The target is plethodontid modulating factor, from Sordariales (the sequence may be one domain of it).

Target: MAKFLALLLTTAAALGLVQAQCPANAVLCGTTIVDTLQCAPEGSLVFITPAGNDPRNCAFHTNEDGLPQGRGAFCCAEGRCFQNGLQASCD

Starting antibody, heavy and light variable chains: VH: QVQLVESGGVVVQPGGSLRLSCAASGFTFSDYSMHWVRQAPGKGLEWVSLIILSGGYTHYSDSVKGRFTISRDNSKNSLYLQMNSLRTEDTALYYCAKLPEDVPEDGEDDAWGQGTLVTVSS VL: QSVLTQPPSASGTPGQRVTISCSGSSAKIAKKLINWYQHLPGTAPKLLIYSNNNRASGVPDRFSGSKSGTSASLAISGLQSEDEADYYCAARGYGNSVVFGGGTKLTVL

Structure prediction before any mutation:
């Protein structure tokens, strides 16, 4: 049990499952970032979200390090940010 | 140093088509979303369309949706607007623009071209 | 879609303080950031104020912006003849679109 737990933690850390980075150079809906991939906390998106919008309804570019950026972010109506692979849209 | 230069504005008839171009220099074009903004004679500024930095998402004002197509070629630092089914109310000076992001950052700046005039007249 | 309403005109004499209002038609405007543009005839528009109250590079400090609720204001103190221009407020809308106000023509008497 301890050996399997240590292996799981080491594997998760090595694969970044506990501290996973988002895919680099992608366009990701906030729901994809926070809920599906869990690669950044919702609180970190608030500071880069276009004013007056819920981060979960917005799409964010990620840089080459997989960090979500505010530049070029766009926001959709509630529940209308759709993820298709590494691209996102408002329909 | 930052420059945007629009071209392609001419007189066309209603129902016609026209393609506008915008050449960018002095900044990393592929890092920015780009916009078209127009001003009809005697009227104010009207936002027309945007395209995100990768080109994967576009959005249009209701007045042009379905008739205009924005595109970009990041390898050529160029922005385009294909205008189809032109109407007399599309007569305007068309600006290519890099607009400030909606999240405050130091050194936020805009860039605009001088515009290219499209006249839709029979 | 939200509408930003500006007075169609404003005027002042040199040295005066003038304010130009920008009112939103939707409560959602209260949470939006407002930008201000100056448009001199025959030139490209130029950003004056971004994010409600920050001056763009090279803009004199006699230009200031403010916002309260759904209303924003551009103030020009020490009015000069070269301030005669059209002024637009703007905000971001759906899909990172831009909503411009109708514009205010400022005349310096």
């Amino acid at each position: 049990m301890a050996k399997f737990l240590a292996l799981l933690l080491t594997t998760a850390a090595a694969l970044g499952l506990v501290q996973a980075q988002c895919p680099a150079n992608a366009v990701l809906c906030g729901t994809t970032i926070v809920d599906t991939l869990q690669c950044a906390p919702e609180g970190s998106l608030v500071f880069i979200t276009p004013a007056g919008n819920d981060p979960r309804n917005c799409a964010f570019h990620t840089n080459e390090d997989g960090l979500p950026q505010g530049r070029g972010a766009f926001c959709c109506a509630e529940g209308r940010c759709f993820q298709n692979g590494l691209q996102a849209s408002c329909d | 140093q930052v420059q945007l230069v629009e071209s392609g504005g001419v007189v066309v008839q209603p129902g016609g088509s026209l393609r506008l171009s915008c050449a960018a220099s002095g900044f990393t074009f592929s890092d920015y979303s780009m916009h078209w903004v127009r001003q009809a004679p005697g009227k104010g500024l009207e936002w027309v369309s945007l395209i995100i930095l990768s080109g994967g998402y576009t959005h249009y004002s209701d007045s042009v949706k379905g008739r205009f197509t924005i595109s970009r070629d990041n390898s050529k630092n160029s922005l385009y607007l294909q205008m189809n089914s032109l109407r007399t109310e599309d007569t305007a000076l068309y600006y290519c623009a890099k607009l400030p992001e909606d999240v405050p950052e130091d050194g936020e700046d805009d860039a605009w071209g001088q515009g290219t005039l499209v006249t839709v007249s029979s | 879609q939200s509408v930003l309403t500006q007075p169609p005109s404003a005027s002042g004499t040199p040295g005066q303080r003038v304010t130009i209002s920008c009112s939103g038609s939707s409560a959602k405007i209260a949470k939006k950031l407002i930008n201000w543009y100056q448009h001199l005839p025959g030139t490209a528009p130029k950003l004056l104020i971004y994010s409600n109250n920050n001056r763009a590079s090279g803009v004199p400090d006699r230009f200031s912006g403010s916002k309260s609720g759904t209303s924003a204001s551009l103030a020009i103190s020490g009015l000069q003849s070269e301030d005669e221009a059209d002024y637009y407020c703007a905000a971001r809308g759906y899909g990172n679109s831009v909503v411009f106000g109708g514009g205010t023509k400022l005349t310096v008497l």

The structures described here are computed, and the outcomes come from predicted interface scores, not from measured affinities.

The first mutant carried heavy S54R and light L33I; residues are numbered straight along each chain. In the starting design, heavy S54 only grazed the target's V27, H61 and Q87, while light L33 lay against the target's A51. This mutant was less likely to bind, by the model, so the starting design stayed the running best. R54 gained a hydrogen bond to the target's N25, and I33 kept the contact with A51. Elsewhere, heavy D102 lost its hydrogen bond to the backbone of A51, and light Y94 lost C90. One new polar contact perhaps did not repay those losses.

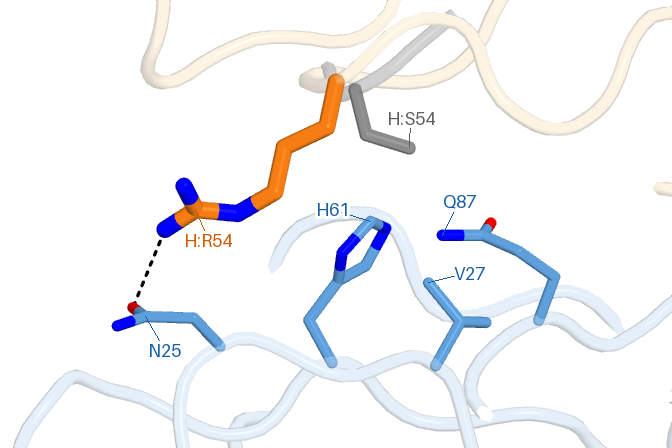
Heavy S54R, with the old side chain in gray, the new one in orange and the target's N25, V27, H61 and Q87 in blue. The close-ups each come from a single predicted structure, whose polar contacts are dashed; some don't hold up in repeat predictions, and the text doesn't count them.

Next came heavy G56F, heavy E101D and light Y94D. Heavy G56 just brushed the target's Q87. Heavy E101 lay against R71 and its side chain bonded to the backbone of G72, while light Y94 covered C76, A77 and C90. By the model, the mutant was neither more nor less likely to bind, and it was not carried forward. F56 settled on the target's Q87 and A88, D101 kept the bond to G72 but not the contact with R71, and D94 kept only A77. Gains from the larger ring at 56 may have offset losses elsewhere, but the set cannot be split.

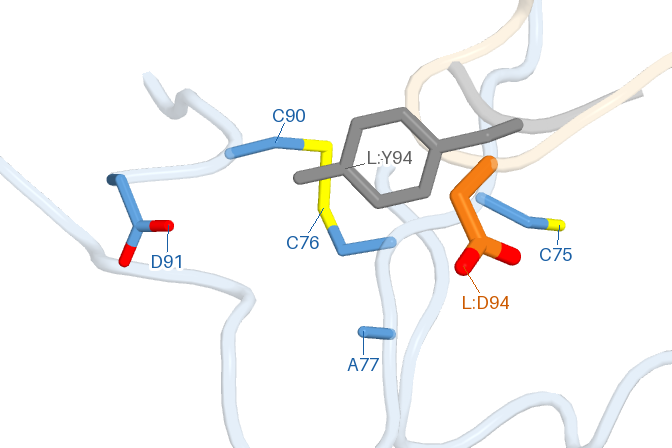
Light Y94D, with the target's C75, C76, A77, C90 and D91.

The third mutant combined heavy Y57F and light L33N. Heavy Y57 lay against the target's F74, S89 and C90; light L33 touched A51. This one was more likely to bind, by the model, and became the running best. F57 kept all three contacts, whereas N33 only skimmed A51. The contacts do not explain the gain, and neither substitution can claim it alone.

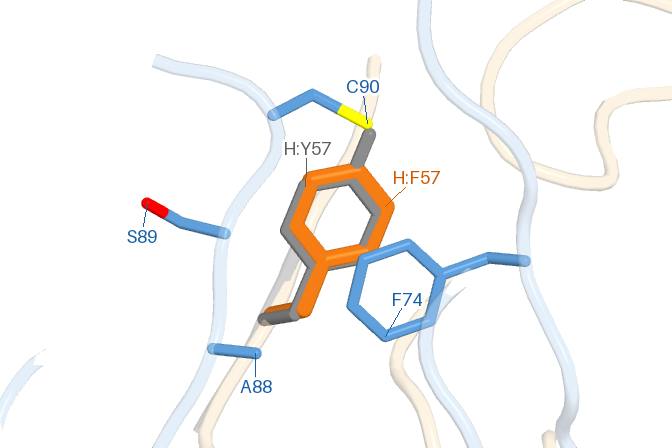
Heavy Y57F, with the target's F74, A88, S89 and C90.

Heavy G56S and light K32N were then tried on that design. Heavy G56 was a near miss to the target's Q87 and A88, and light K32 was similarly loose beside A51 and N53. The model made the mutant less likely to bind, and the running best was kept. S56 did gain a hydrogen bond to the target's Q87, while N32 lost its slight touch on N53. Asparagine is shorter than lysine and uncharged, which may have mattered, but the contacts leave the drop largely unexplained.

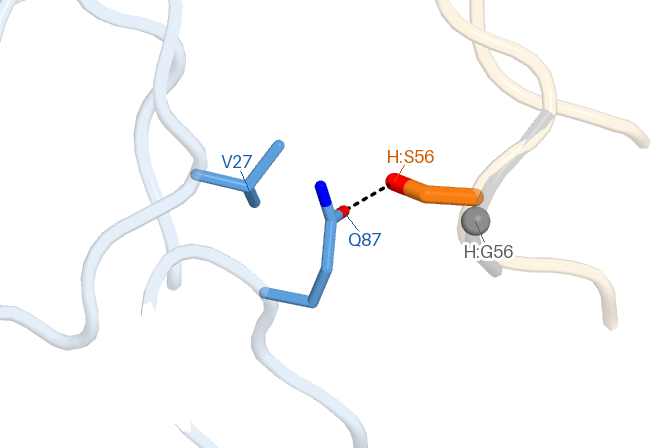
Heavy G56S, with the target's V27 and Q87.

The following mutant changed two neighbors in the heavy chain's second loop, L53V and F57R. Heavy L53 rested on the target's H61, and heavy F57 on F74, S89 and C90. It came out far less likely to bind, by the model, and was dropped. The prediction could not place this mutant reliably, so its new contacts cannot be read. A likely reason is that arginine brings a positive charge to a spot where an aromatic ring had met the target's F74.

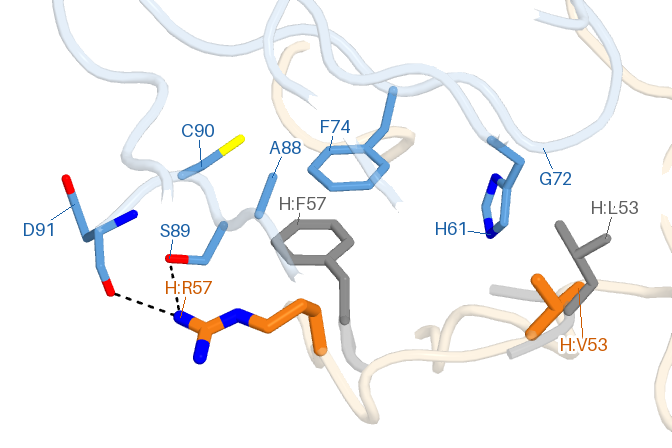
Heavy F57R and L53V, with the target's H61, G72, F74, A88, S89, C90 and D91.

Three heavy-chain substitutions followed: D31Y, S33F and D102L. Heavy D31 formed a salt bridge with the target's R71, S33 came just within reach of G72, and D102 lay on P50 while its side chain bonded to the backbone of A51. By the model, the mutant was far less likely to bind, and the running best stood. Again no trustworthy placement emerged. Two of the changes removed a negative charge, and losing the one that paired with R71 is a plausible part of the cost.

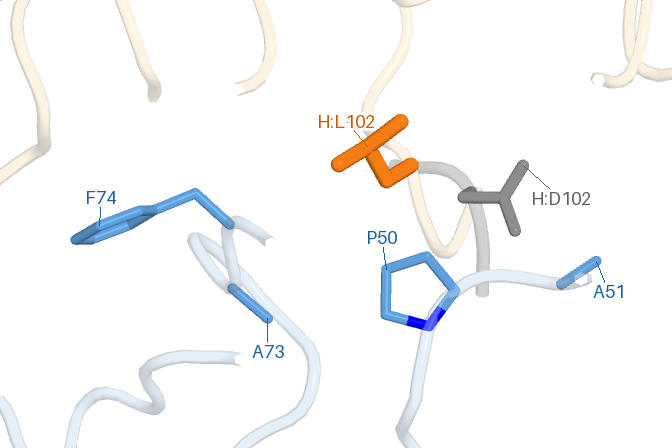
Heavy D102L, with the target's P50, A51, A73 and F74.

Heavy F57Y, a return to the starting residue, was paired with heavy V103Y. F57 lay on the target's F74, S89 and C90, and V103 on I48. The mutant was about as likely to bind as the running best, by the model, and was not adopted. Y57 held the same three contacts, while Y103 moved to G70 and R71. Tyrosine and phenylalanine are both aromatic and close in size, so position 57 may accept either, though V103Y could have masked a difference.

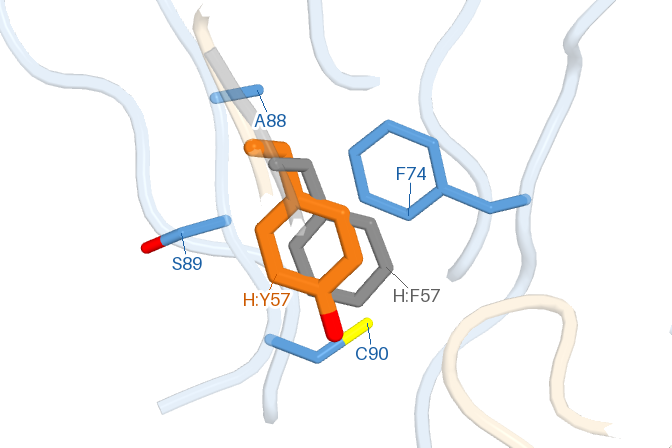
Heavy F57Y, with the target's F74, A88, S89 and C90.

The next pair was heavy D106I and light K32R. Heavy D106 had no lasting contact with the target, and light K32 made only slight contact with A51 and N53. The mutant was more likely to bind, by the model, and became the new running best. I106 now lay against the target's G70 and R71, and R32 formed a hydrogen bond to N53. These new contacts may account for the gain, although light K31 lost its backbone bond to G52 and light Y94 lost C90.

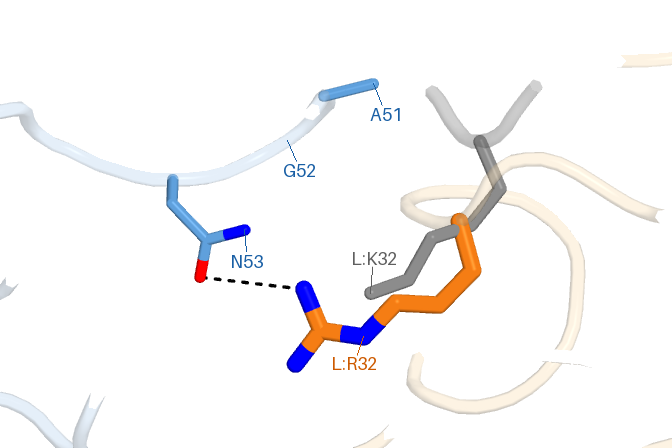
Light K32R, with the target's A51, G52 and N53.

On this design, heavy D102N was joined by light Y94L. Heavy D102 lay against the target's P50, and light Y94 against C75, C76 and A77. The result was far less likely to bind, by the model, so nothing was carried forward. N102 formed a backbone-to-backbone hydrogen bond with the target's A51, and L94 kept C76 and A77. N102 is uncharged and L94 lacks an aromatic ring; either loss might have hurt, but the surviving contacts do not explain so large a fall.

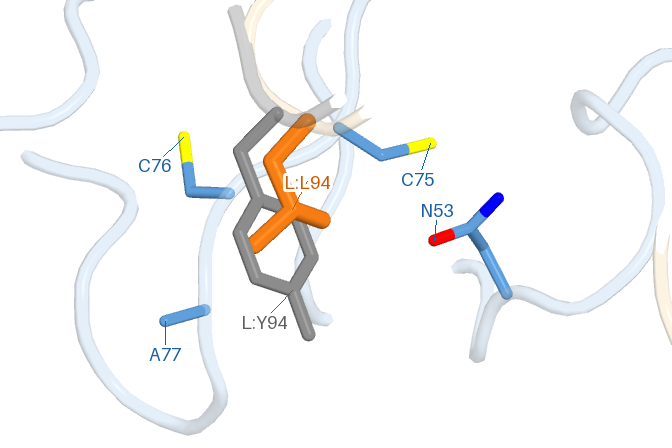
Light Y94L, with the target's N53, C75, C76 and A77.

Heavy Y32L, heavy S33G and light R32Y made up the next mutant. Heavy Y32 lay on the target's R71, heavy S33 skirted G72, and light R32 held its hydrogen bond to N53. By the model, this mutant was far less likely to bind, and the running best remained. Heavy L32 and G33 had no lasting contact, and light Y32 only grazed A51 and N53. Heavy E101 and E108 also lost their contacts with R71. An aromatic ring can sit favorably beside an arginine's charge, which leucine cannot match; that may be part of the reason.

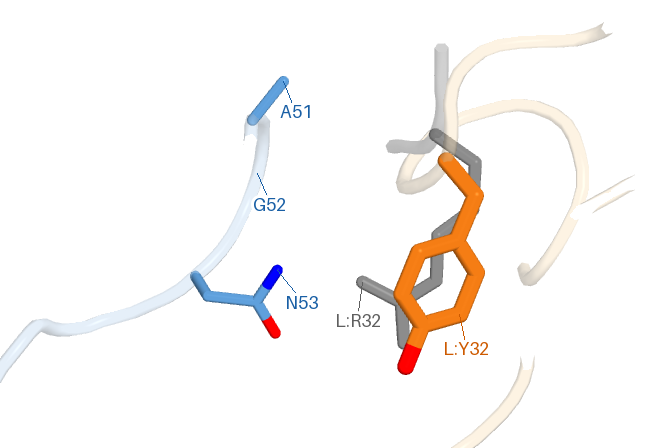
Light R32Y, with the target's A51, G52 and N53.

Then came heavy L53Y, heavy S54Y and light G95I. Heavy L53 lay against the target's H61, S54 lightly met V27, H61 and Q87, and light G95 shared a backbone-to-backbone hydrogen bond with C75. The mutant was far less likely to bind, by the model, and was discarded. It had no reliable placement, so the contacts offer no explanation. Three much bulkier or longer side chains may simply have been too large for the space.

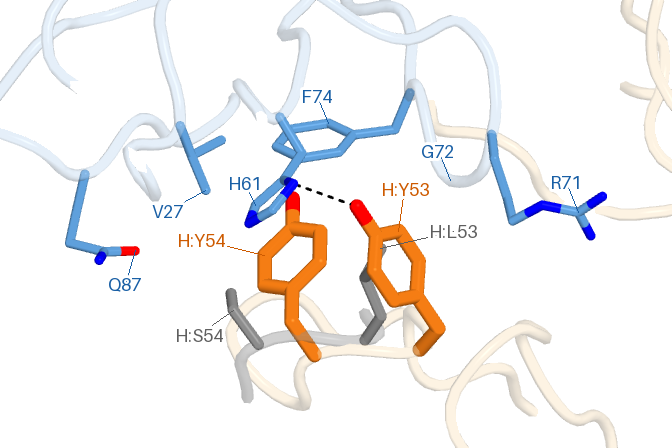
Heavy L53Y and S54Y, with the target's V27, H61, R71, G72, F74 and Q87.

Heavy F57N and light R32G were next. Heavy F57 covered the target's F74, S89 and C90, and light R32 was bonded to N53. This mutant was less likely to bind, by the model, and the running best held. N57 kept F74 and its side chain bonded to the backbone of A88, but it lost S89 and C90; G32 merely brushed A51. The small polar side chain probably replaced the aromatic ring poorly, though R32G may share the blame.

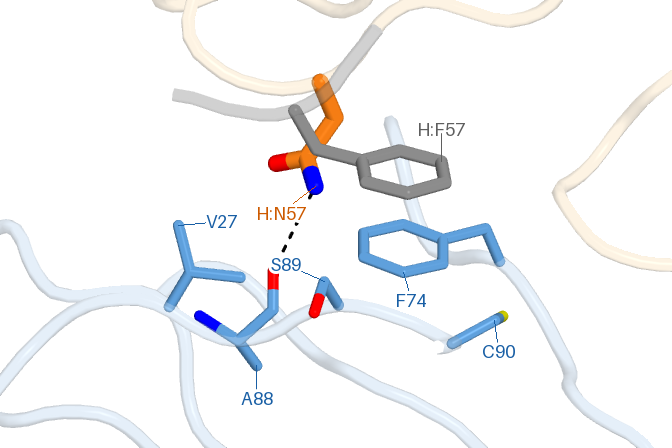
Heavy F57N, with the target's V27, F74, A88, S89 and C90.

Heavy I52N was tried with light K31G. Heavy I52 lay among the target's V27, H61 and F74, while light K31 had slight contact with A51 and G52. The model rated the mutant less likely to bind, leaving the running best in place. N52 retained only a faint touch on V27, whereas G31 gained a backbone-to-backbone bond with G52. A polar side chain likely suits V27 and F74 less well than a greasy one.

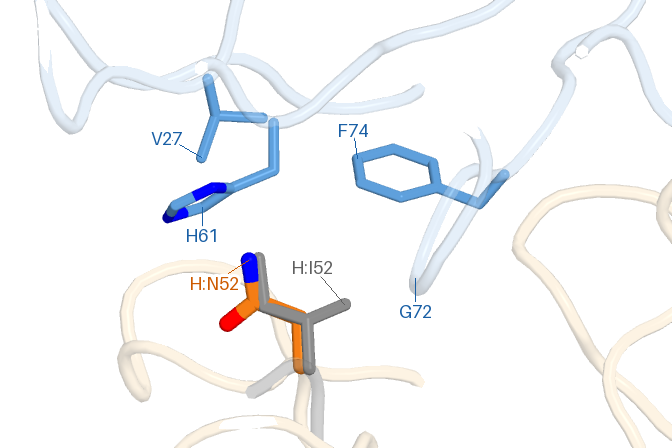
Heavy I52N, with the target's V27, H61, G72 and F74.

Two light-chain neighbors changed together in G95N and N96G. G95 held its backbone bond to the target's C75; N96 lay on F74 and its side chain bonded to the backbone of A73. The mutant was less likely to bind, by the model, and was set aside. N95 kept the bond to C75 and added contact with C90, but G96 only skimmed F74 and C75. Glycine has no side chain to replace what N96 offered, a possible reason for the drop.

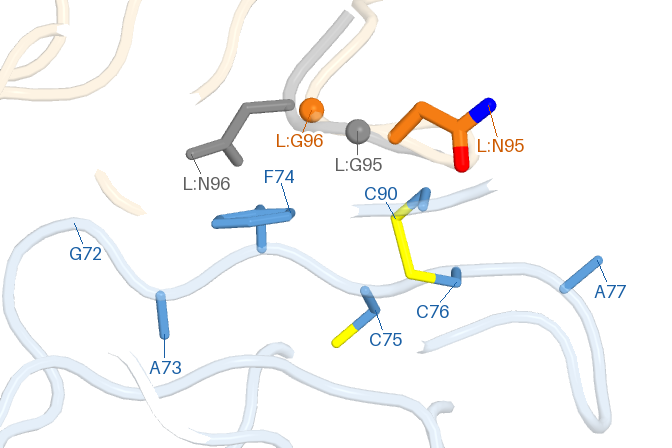
Light G95N and N96G, with the target's G72, A73, F74, C75, C76, A77 and C90.

Heavy P100L and light I29F followed, both at positions without a lasting target contact. This mutant was more likely to bind, by the model, and became the running best. Neither new residue touched the target steadily. Elsewhere, heavy D31 lay against R71, D102 regained its bond to the backbone of A51, and E105 formed a salt bridge with R71, while light R32 lost its bond to N53. Any benefit was therefore probably indirect, and the contacts do not show how it arose.

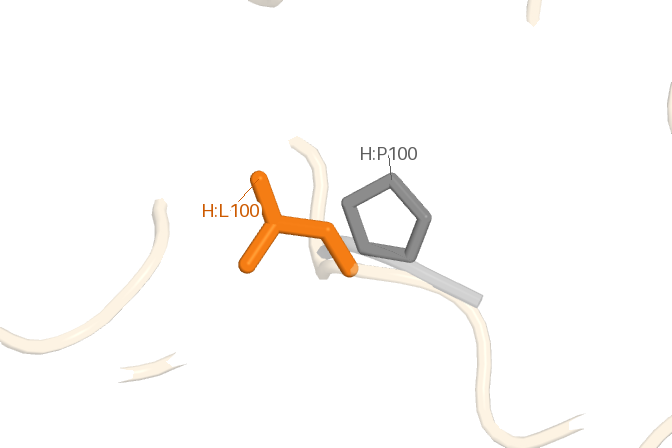
Heavy P100L, where no target residue is close enough to be drawn.

Heavy I52T and light Y94E were tried on this design. Heavy I52 touched the target's V27, H61 and F74, and light Y94 touched C76 and A77. By the model, the mutant was less likely to bind, and it was not kept. T52 held H61 and F74 but lost V27, while E94 made only faint contact with C75, C76 and A77. Threonine is smaller and more polar than isoleucine, which may have weakened the fit, though Y94E changed too.

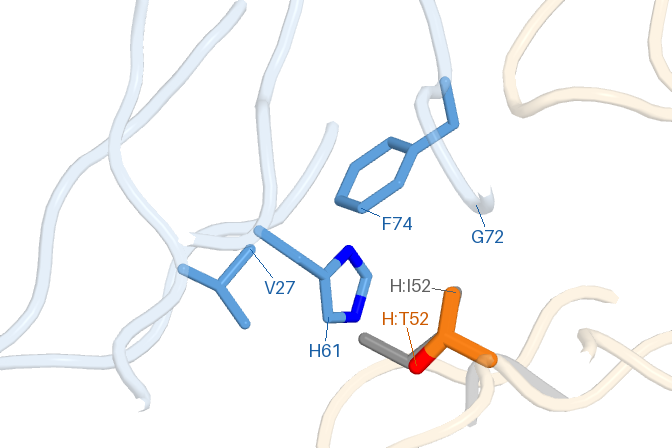
Heavy I52T, with the target's V27, H61, G72 and F74.

The next mutant joined heavy S33N, heavy P104Q and light N96D. Heavy S33 was only loosely near the target's G72, heavy P104 had no steady contact, and light N96 lay on F74. It was more likely to bind, by the model, and became the running best. N33 now lay on G72 and its side chain bonded to that residue's backbone. Q104 still touched nothing steadily, and D96 just grazed F74. The new bond from N33 is the likeliest reason, though the set does not isolate it.

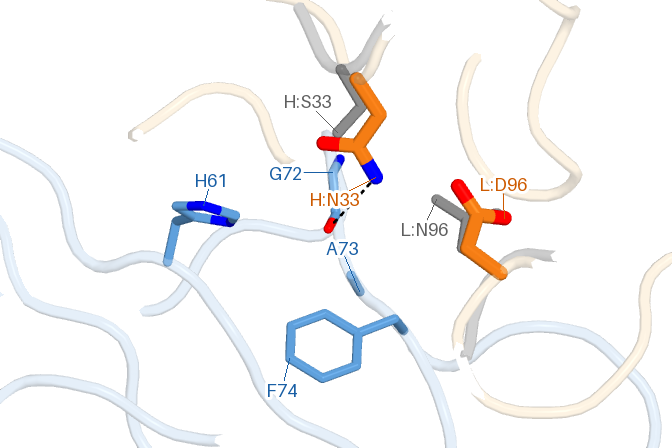
Heavy S33N and light N96D, with the target's H61, G72, A73 and F74.

The last mutant paired heavy D31E with light G95I. Heavy D31 both lay against the target's R71 and formed a salt bridge with it; light G95 kept its backbone bond to C75. The mutant was far less likely to bind, by the model, and was rejected. E31 kept the salt bridge but lost the closer contact, and I95 kept its bond while adding F74 and C90. Those contacts do not account for so large a fall, though bulk at 95 may strain the fit.

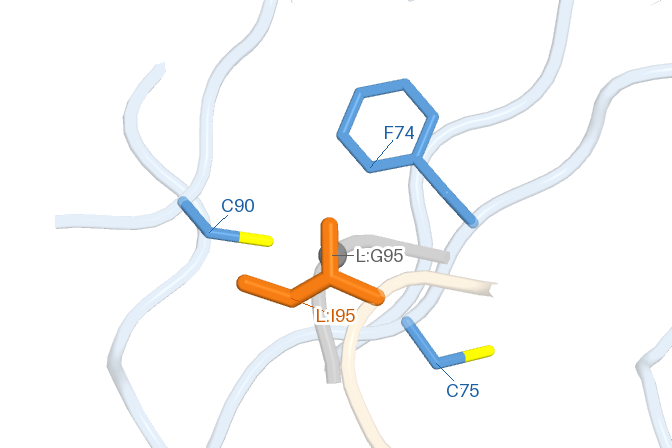
Light G95I, with the target's F74, C75 and C90.

The overall best is therefore the mutant with heavy S33N, heavy P104Q and light N96D, built on the earlier accepted substitutions. It was far more likely to bind than the starting design, by the model.

Final antibody, heavy and light variable chains: VH: QVQLVESGGVVVQPGGSLRLSCAASGFTFSDYNMHWVRQAPGKGLEWVSLIILSGGFTHYSDSVKGRFTISRDNSKNSLYLQMNSLRTEDTALYYCAKLLEDVQEIGEDDAWGQGTLVTVSS VL: QSVLTQPPSASGTPGQRVTISCSGSSAKFAKRNINWYQHLPGTAPKLLIYSNNNRASGVPDRFSGSKSGTSASLAISGLQSEDEADYYCAARGYGDSVVFGGGTKLTVL

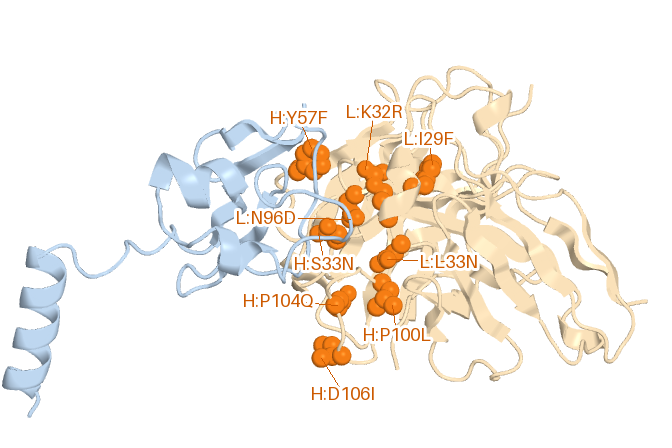
The whole final complex, with the target in pale blue, the binder in pale orange and the side chains that differ from the start as orange spheres.

What does this target want from a binder? The predictions favor a heavy chain that brings an aromatic residue at 57 to the target's F74, S89 and C90; phenylalanine and tyrosine both served, while asparagine and arginine sat in mutants that fell. At heavy 52 they favor isoleucine beside V27, H61 and F74, since both polar replacements came with losses. Leucine at heavy 53, against H61, was never bettered. Around the target's positively charged R71, they favor aspartate at heavy 31 and tyrosine at 32. Asparagine at 33 suits the backbone of G72, and aspartate at 102 suits P50 and A51.

On the light chain, glycine at 95 looks safest: isoleucine twice accompanied a large fall, and asparagine a plain one. Tyrosine at 94 is a reasonable choice, but a less certain one, because aspartate there was tolerated in one set. The things to avoid are charge at heavy 57, polar side chains at heavy 52 and bulk at light 95. Every mutant changed at least two residues, so each of these lessons is a lead to test one substitution at a time.